Student: The target is a DUF4248 domain-containing protein from an unclassified Prevotella, possibly just one domain of it. Its sequence is: MTRRALANLYFPDKTPDQAVRNLRRWIENCPDLVAALKEIGMPRKHKKVLTARQVRIIMEYLGDPVIL

The starting binder is an antibody Fv: VH: EVQLVESGGGLVQPGGSLRLSCAASGFTFSKHQMNWVRQAPGKGLEWVGEILGDFGGGTTHYAESVKGRFTISRDDSKNSLYLQMNSLKTEDTAVYYCARVESSSRRGTPTYLGMDPWGQGTTVTVSS VL: DIVMTQTPLSLSVTPGQPASISCKSSQSLVSRFSIRRVNWVLQKPGQSPQRLIYEVSNRASGVPDRFSGSGSGTDFTLKISRVEAEDVGVYYCMQSDGDTTFGQGTKLEIK

Structure prediction before any mutation:
């Protein structure tokens, strides 16, 4: 799943660029999530694709995105 | 005790430059997003910008009113936040506060705890 | 940018009486994630701002239980059940579901 795709699930009313910025803020502001991501390998900010494990852990901490 | 102390305010002419500092103590500075917020005399609070912590790679965002003129930076080894202000205008006259973003998340229910603490502020006066 | 609009901008209250401050956002904050970034801040006379309410309705540490927050969508409210002299100051709503924006502030005074 791309970073843009995950961000658009969380922030469907924002532009893709705004959604990606918001997702980064939300992860940054969740120290337990940052620690969990460090354990399995941090998402590189220049990479567009997240691993399945990174996506699962983000959703576990931030909650399930609204899927309509 | 968590503390933030701003410094570097003063009188400067329009078109001039000034650098503000915010010294942090009592918490792991590198892990926190930080904000600059200003308050013009007799006016309300205005967000100036932010800088993310180590996960966010020190990424910055700015209010449109200061974009291109102000630069936020941090030195995590010195627990210090900075605001470089260039091309100053009279409307930049304000008390400048630094503030820590405090937040935590339990699984499935993220919590944003807001800005806490705020520093005491440092006064910037831009006048001919 | 999301504009936060407070009403009233000034409020004069007899001690012991309730007070209510409204804050309206220019965009709906109906996402269960967006509403978590709505806060209230108090600035007492001559002091720095201080956190009052986070996530719409949670009191910050040390905030008396006479303060309560509520709201959803575009409409958010701060209530003080019984105003005391120490409550004087300017109250700001704010959101951080993006770049942070503040309301204009509501000045609370004692009659």
């Amino acid at each position: 799943m791309t970073r843009r795709a995950l961000a658009n699930l969380y922030f469907p009313d924002k532009t893709p660029d705004q959604a990606v910025r918001n997702l980064r803020r939300w992860i940054e502001n969740c120290p337990d999530l940052v620690a969990a991501l460090k354990e399995i390998g941090m998402p590189r900010k220049h990479k567009k694709v997240l691993t399945a494990r990174q996506v699962r852990i983000i959703m576990e901490y931030l909650g399930d995105p609204v899927i309509l | 005790e968590v503390q933030l102390v701003e410094s570097g305010g003063g009188l400067v002419q329009p078109g001039g430059s000034l650098r503000l500092s915010c010294a942090a103590s009592g918490f792991t500075f590198s892990k926190h997003q930080m904000n600059w917020v200003r308050q013009a005399p007799g006016k309300g609070l205005e967000w100036v910008g932010e800088i993310l912590g180590d996960f966010g790679g020190g990424t910055t965002h700015y209010a449109e009113s200061v974009k291109g003129r102000f630069t936020i930076s941090r030195d995590d080894s010195k627990n210090s936040l900075y605001l470089q202000m260039n091309s100053l205008k009279t409307e930049d006259t304000a008390v400048y506060y630094c503030a820590r973003v405090e937040s935590s998340s339990r699984r499935g229910t993220p919590t944003y705890l807001g800005m806490d603490p705020w520093g005491q502020g440092t006064t910037v006066t831009v006048s001919s | 940018d999301i504009v936060m609009t407070q009403t009233p901008l000034s409020l004069s209250v007899t001690p012991g009486q309730p007070a209510s401050i409204s804050c309206k956002s220019s965009q709906s904050l109906v996402s269960r994630f967006s509403i978590r970034r709505v806060n209230w801040v108090l600035q007492k006379p001559g002091q720095s701002p201080q956190r009052l309410i986070y996530e719409v309705s949670n009191r910050a540490s040390g905030v008396p239980d006479r303060f309560s927050g509520s709201g959803s969508g575009t409409d958010f409210t701060l209530k003080i059940s019984r105003v005391e002299a120490e409550d004087v100051g300017v109250y700001y709503c704010m959101q951080s579901d993006g770049d942070t924006t503040f309301g204009q502030g509501t000045k609370l005074e004692i009659k």

Where does it sit on the target?

Tutor: Mainly on a helical stretch that includes the target's Arg21, Arg25, Trp26, Glu28 and Asn29, with further contacts around Tyr10 and Tyr61. Numbering runs sequentially along each chain, without an antibody scheme. Every structure here, and every gain, loss or neutral effect, is a computational estimate rather than a measurement.

Student: Heavy-chain Val101, in CDR-H3, only grazes target Asn29. What does Val101→Thr do?

Tutor: Predicted binding is reduced, so the starting sequence remains the working design. Threonine adds a hydroxyl but makes the same faint contact, so the contacts don't explain the loss.

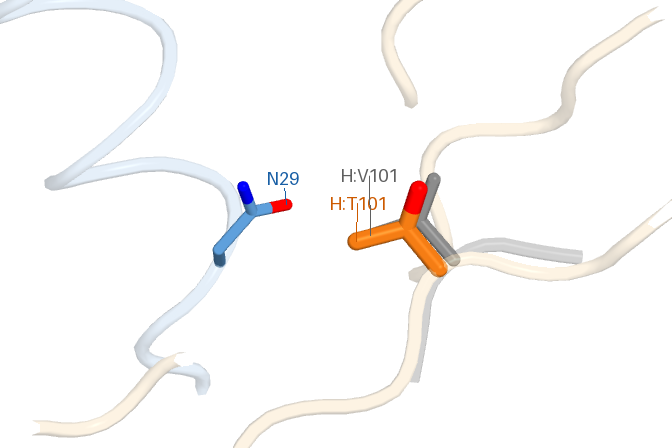
Heavy-chain Val101→Thr near target Asn29, with the old side chain gray, the new one orange and the target blue. Only one of the repeated predictions is pictured each time, with dashes for its possible hydrogen bonds; the description keeps to bonds found in a majority of the models.

Student: Heavy-chain Leu52, in CDR-H2, rests against target Arg24 and Arg25. How does Leu52→Asn fare?

Tutor: Predicted binding is greatly reduced, and the mutant cannot be placed reliably on the target. Leucine probably covers the nonpolar stems of those arginines, a job ill suited to a polar amide.

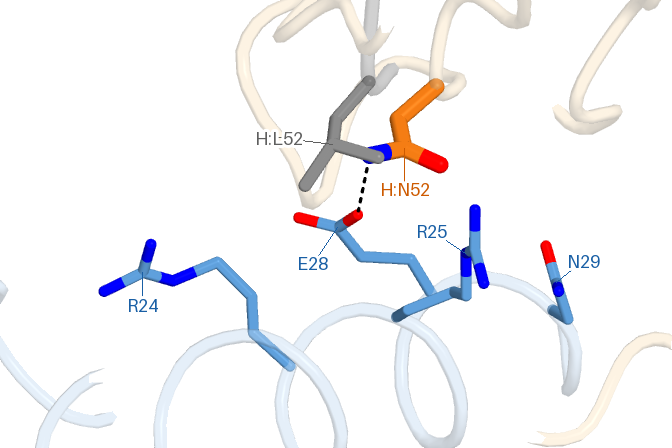
Heavy-chain Leu52→Asn with target Arg24, Arg25, Glu28 and Asn29.

Student: What about heavy-chain Pro110→Ala in CDR-H3? The proline lies against target Trp26 and Leu62.

Tutor: Predicted binding is greatly improved, and this becomes the working design. Alanine touches target Cys30 and Leu62. Heavy-chain Tyr112 now meets target Trp26, heavy-chain Glu50 forms a salt bridge with target Arg21, and light-chain Ser31 hydrogen-bonds to the backbone of target Tyr10, though some contacts with target Arg25 and Asn29 go. Removing the rigid ring may let the loops settle better.

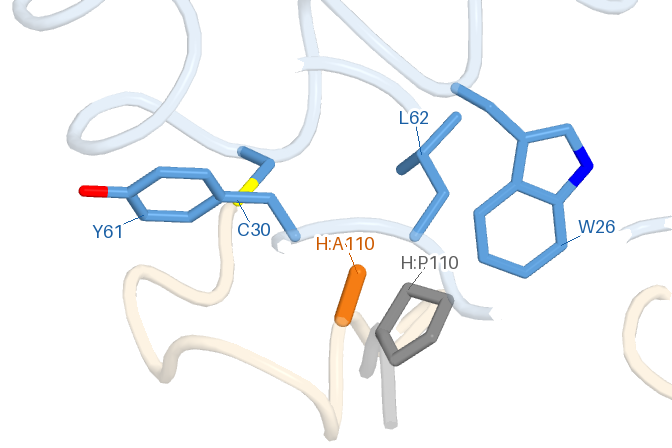
Heavy-chain Pro110→Ala with target Trp26, Cys30, Tyr61 and Leu62.

Student: In the same loop, heavy-chain Ser104 brushes target Asn29, Cys30 and Pro31. What comes of Ser104→Tyr?

Tutor: Predicted binding is essentially unchanged, so serine stays. Heavy-chain Ser105 picks up contact with target Cys30, but the tyrosine only skims target Asn29, apparently finding little surface to cover.

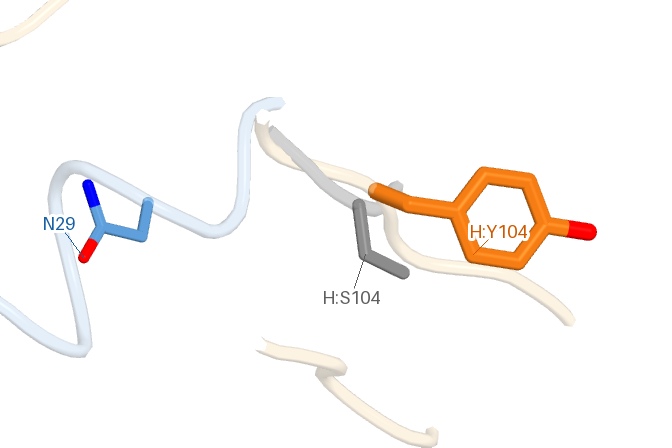
Heavy-chain Ser104→Tyr with target Asn29.

Student: Light-chain Ser96, in CDR-L3, hydrogen-bonds to target Arg25 through both backbone and side chain. And Ser96→Tyr?

Tutor: That reduces predicted binding. Tyrosine makes both kinds of bond and leans on the arginine too, but light-chain Ser31 loses target Phe11, light-chain Arg37 loses target Asn29, and heavy-chain Tyr112 loses target Trp26. The bulky ring may displace its neighbours.

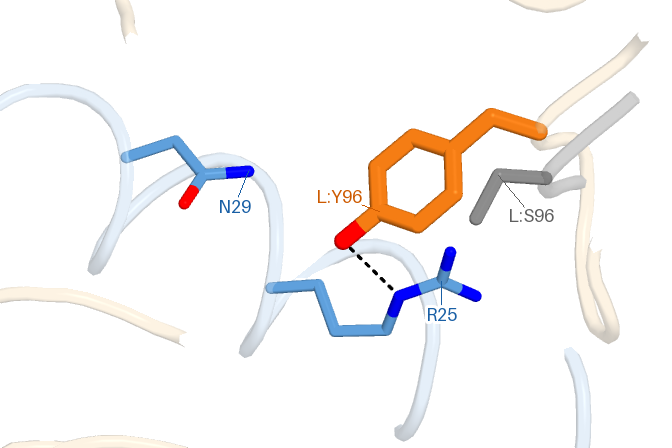
Light-chain Ser96→Tyr with target Arg25 and Asn29.

Student: In the working design, heavy-chain Gly108 of CDR-H3 lightly touches target Glu60 and Tyr61. What does Gly108→Met give?

Tutor: Reduced predicted binding. Methionine makes a backbone hydrogen bond with target Glu60, but the contacts with target Arg21, Trp26 and Tyr10 that came with heavy-chain Ala110 are lost. That arrangement may depend on glycine's flexibility.

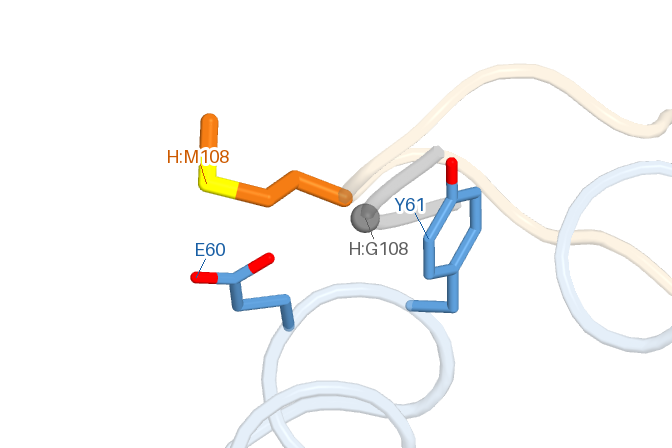
Heavy-chain Gly108→Met with target Glu60 and Tyr61.

Student: Heavy-chain Phe55, in CDR-H2, sits among target Arg24, Ile27, Glu28, Val34, Leu37 and Met42, with its backbone bonded to that glutamate. What happens with Phe55→Gln?

Tutor: Predicted binding is sharply reduced, and no dependable pose emerges. The ring likely anchors the loop in a largely hydrophobic patch, where polar glutamine would be costly to bury.

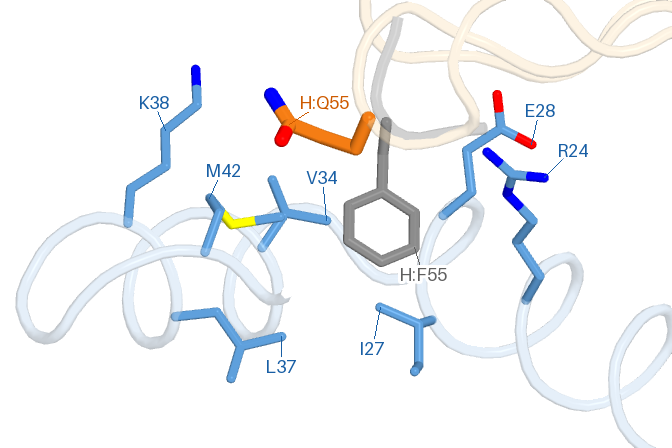
Heavy-chain Phe55→Gln with target residues including Ile27, Val34, Leu37 and Met42.

Student: Back at heavy-chain Leu52, against target Arg24 and Arg25, how about Leu52→Val?

Tutor: Predicted binding is again greatly reduced, with the placement uncertain. Valine is nonpolar but shorter, and it branches nearer the backbone. Together with the asparagine mutant, this suggests that both leucine's shape and its hydrophobicity matter.

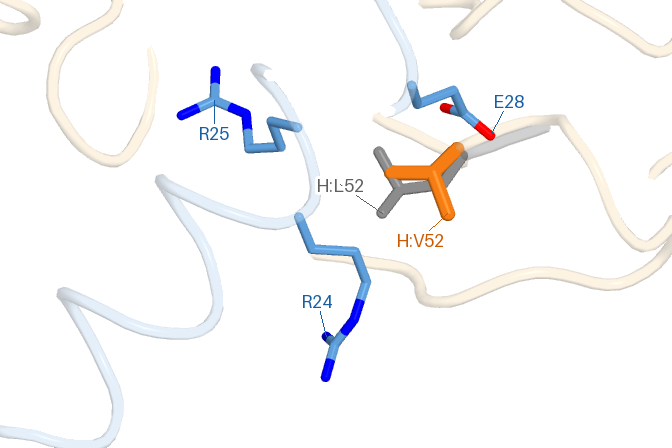
Heavy-chain Leu52→Val, laid onto the working design's pose, with target Arg24, Arg25 and Glu28.

Student: At light-chain Ser96, with its backbone and side-chain bonds to target Arg25, what is the effect of Ser96→Met?

Tutor: Predicted binding is reduced. Methionine keeps only the backbone bond. Heavy-chain Gly108 gains a backbone bond with target Glu60, but as in the tyrosine mutant, light-chain Ser31 loses target Phe11 and light-chain Arg37 loses target Asn29. Those shared losses suggest that a larger side chain here disturbs CDR-L1.

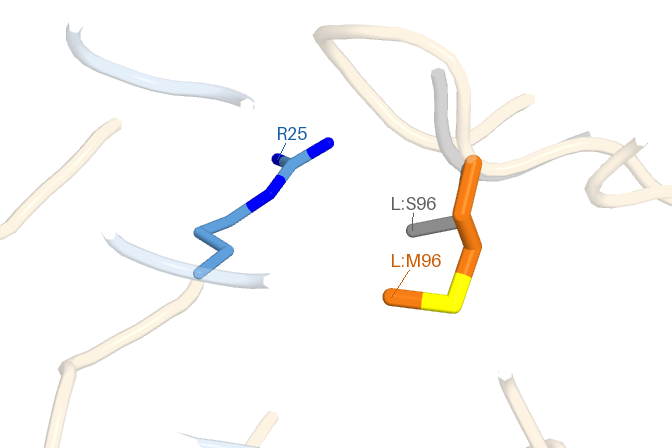
Light-chain Ser96→Met with target Arg25.

Student: Heavy-chain Asp54, in CDR-H2, lies close to the like charge of target Glu28. What does Asp54→Asn do?

Tutor: It greatly reduces predicted binding and leaves no trustworthy pose. Removing a repulsion would ordinarily help, so the contacts don't account for this. Perhaps aspartate supports the loop's shape.

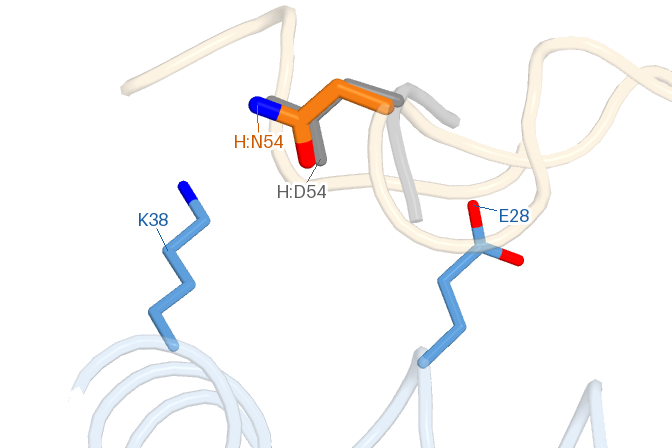
Heavy-chain Asp54→Asn with target Glu28 and Lys38.

Student: Light-chain Ser28, in CDR-L1, just reaches target Asp13. How does Ser28→Asp turn out?

Tutor: Predicted binding is greatly reduced. The local contact stays faint, and although some contacts with target Arg25 and Asn29 appear, heavy-chain Glu50 and His61 lose their bonds to target Arg21, and heavy-chain Tyr112 leaves target Trp26. Repulsion between the aspartates could shift the binder, but so slight a contact is weak evidence.

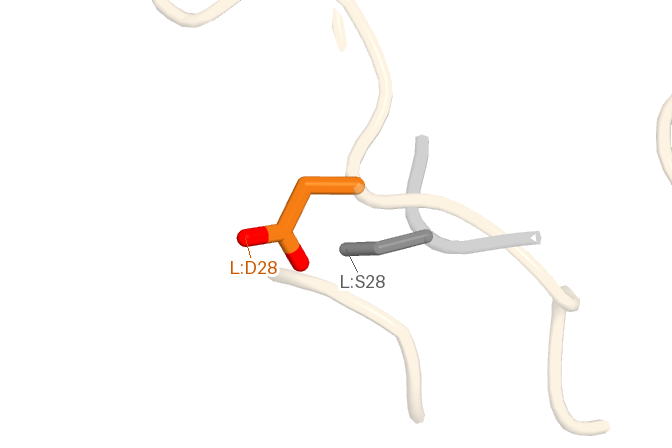
Light-chain Ser28→Asp, with no target residue close enough to be drawn.

Student: Light-chain Arg37, in CDR-L1, touches target Trp26, hydrogen-bonds to target Asn29 and sits near target Arg25. What about Arg37→Met?

Tutor: Predicted binding is improved, and the mutation joins heavy-chain Ala110 in the working design. Methionine nestles against target Phe11 and Trp26. Heavy-chain Gln33 gains hydrogen bonds to target Glu28 and the backbone of target Arg25, while light-chain Ser96 loses its side-chain bond to that arginine. A neutral, flexible side chain probably suits the aromatic surface and relieves repulsion between the positive charges.

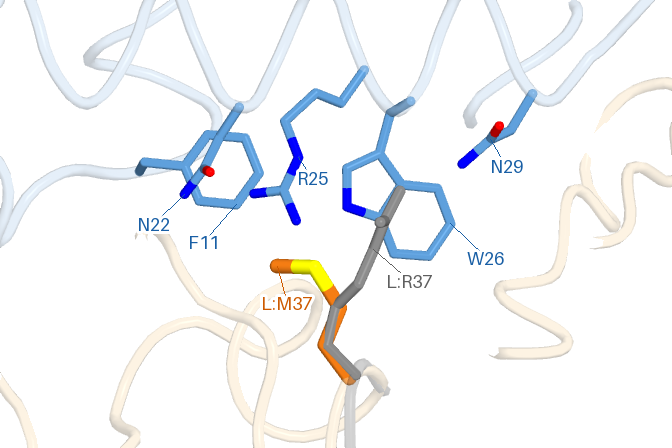
Light-chain Arg37→Met with target Phe11, Asn22, Arg25, Trp26 and Asn29.

Student: Heavy-chain Gly57, in CDR-H2, has no consistent contact with the target. What follows from Gly57→Glu?

Tutor: Predicted binding is about the same, so glycine stays. Glutamate forms a salt bridge with target Arg44 and bonds to the backbone of target Lys45. The cost of taking charged groups out of water may cancel those gains.

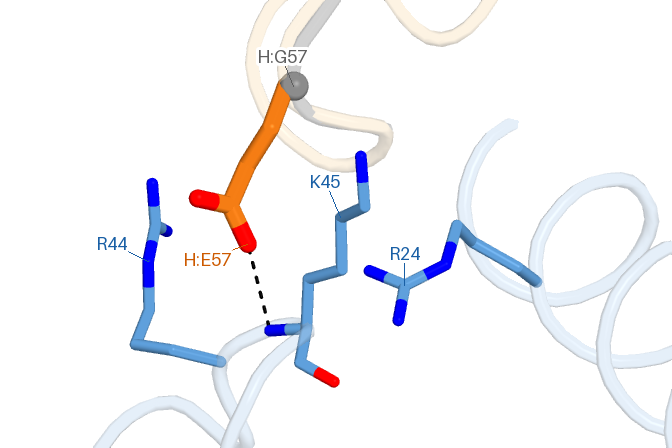
Heavy-chain Gly57→Glu with target Arg24, Arg44 and Lys45.

Student: Light-chain Ser96 now holds target Arg25 through its backbone alone. What does Ser96→Gly do?

Tutor: It leaves predicted binding effectively unchanged, and serine is kept. The backbone bond survives. Given the tyrosine and methionine mutants, small size seems to matter more than the hydroxyl, though those arose in an earlier working design.

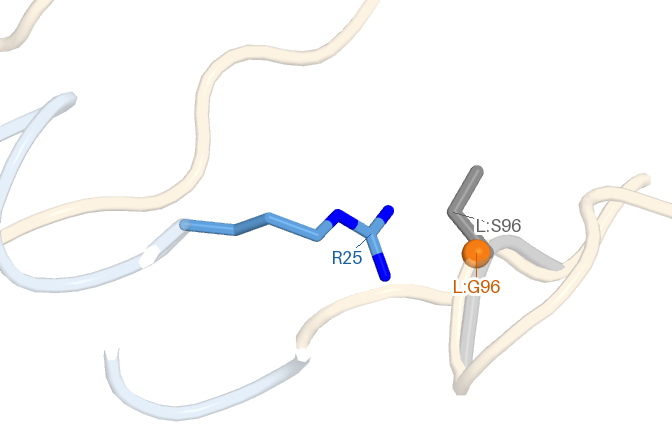
Light-chain Ser96→Gly with target Arg25.

Student: Light-chain Asp99, in CDR-L3, forms a salt bridge with target Arg21. And Asp99→Gly?

Tutor: This mutant's predicted binding is reduced. Glycine makes no lasting contact, and the bonds from heavy-chain His61 to target Arg21 and light-chain Ser96 to target Arg25 also go. The charge pair probably steadies a wider polar network.

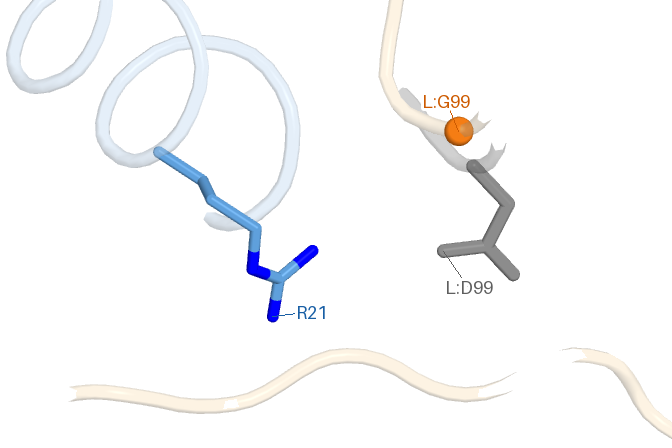
Light-chain Asp99→Gly with target Arg21.

Student: Heavy-chain Lys31, in CDR-H1, sits near another positive residue, target Lys38. How does Lys31→Asp fare?

Tutor: Predicted binding is largely unchanged, and lysine stays. Aspartate merely grazes target Glu28 and forms no salt bridge with target Lys38, so the original repulsion was probably mild.

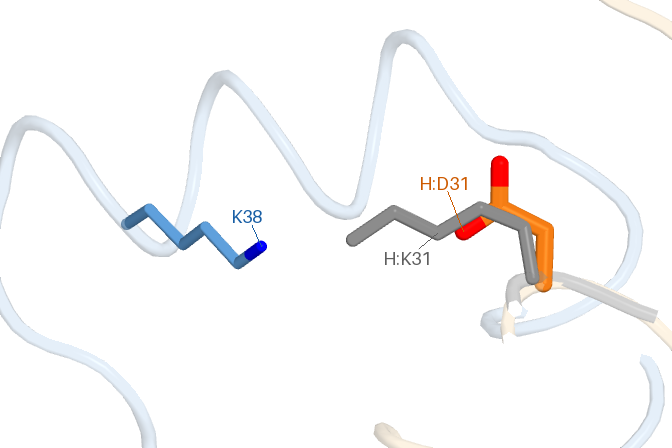
Heavy-chain Lys31→Asp with target Lys38.

Student: The backbone of heavy-chain Gly53, in CDR-H2, hydrogen-bonds to target Glu28. What about Gly53→Tyr?

Tutor: Predicted binding is strongly reduced. Tyrosine keeps that bond and adds contacts with the glutamate, but heavy-chain Gln33 loses its hydrogen bonds to target Glu28 and Asn29. The ring likely crowds a closely fitted polar region.

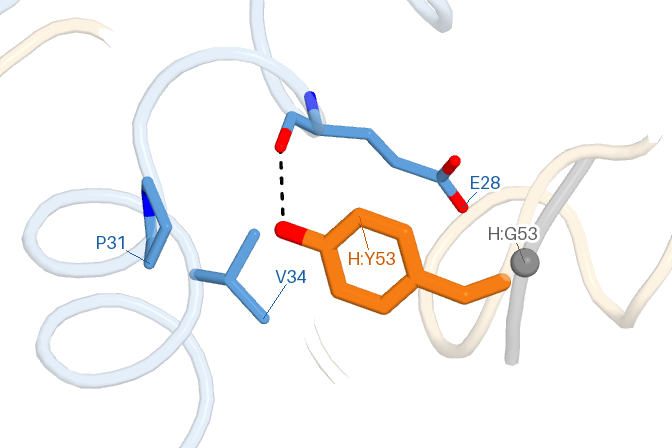
Heavy-chain Gly53→Tyr with target Glu28, Pro31 and Val34.

Student: Returning to light-chain Asp99 and its salt bridge with target Arg21, what does Asp99→Leu do?

Tutor: Predicted binding is reduced. Leucine hardly reaches the arginine, and heavy-chain His61 again loses its bond there. Since neither glycine nor leucine substitutes, the missing negative charge is the likely cause.

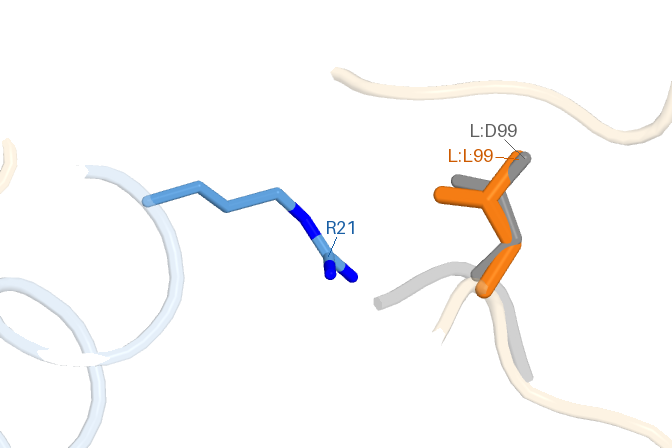
Light-chain Asp99→Leu with target Arg21.

Student: Which design comes out best overall?

Tutor: The one with heavy-chain Pro110→Ala / light-chain Arg37→Met. Its predicted binding is greatly improved over the start, and its interface is modelled with confidence. Its sequence is: VH: EVQLVESGGGLVQPGGSLRLSCAASGFTFSKHQMNWVRQAPGKGLEWVGEILGDFGGGTTHYAESVKGRFTISRDDSKNSLYLQMNSLKTEDTAVYYCARVESSSRRGTATYLGMDPWGQGTTVTVSS VL: DIVMTQTPLSLSVTPGQPASISCKSSQSLVSRFSIRMVNWVLQKPGQSPQRLIYEVSNRASGVPDRFSGSGSGTDFTLKISRVEAEDVGVYYCMQSDGDTTFGQGTKLEIK

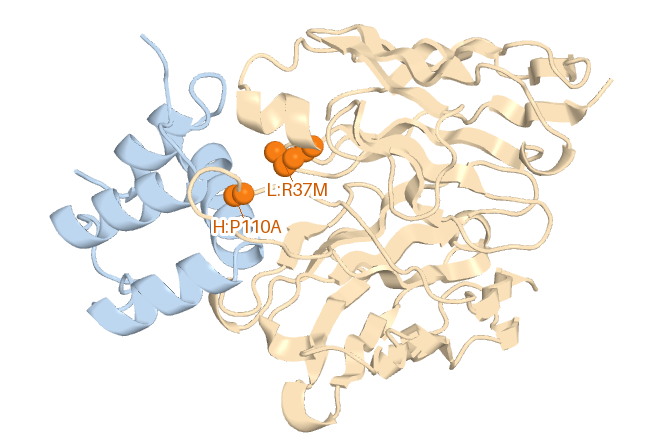
The whole final complex, with the target pale blue, the binder pale orange, and the side chains from heavy-chain Pro110→Ala / light-chain Arg37→Met as orange spheres.

Student: So what does this target want from a binder?

Tutor: The predictions favor well-fitted nonpolar side chains: heavy-chain Phe55 on the patch around target Ile27, Val34, Leu37 and Met42, heavy-chain Leu52 along target Arg25, and light-chain Met37 against target Phe11 and Trp26. Beside target Trp26 and Leu62, they prefer alanine to proline at heavy-chain position 110.

They also favor acidic partners for the target's arginines, with light-chain Asp99 facing target Arg21, and heavy-chain Glu50 bridging target Arg21 and Arg25, although no mutant tests that glutamate. Heavy-chain positions 53 and 108 do best as glycine, and light-chain position 96 as something small.

They argue against bulk at those small positions, polar replacements for the hydrophobic anchors, and aspartate at light-chain position 28. Heavy-chain Asp54 and Val101 are worth keeping, for reasons the contacts leave unclear. An added contact or a removed repulsion does not by itself improve predicted binding, so judge each mutation by the whole interface.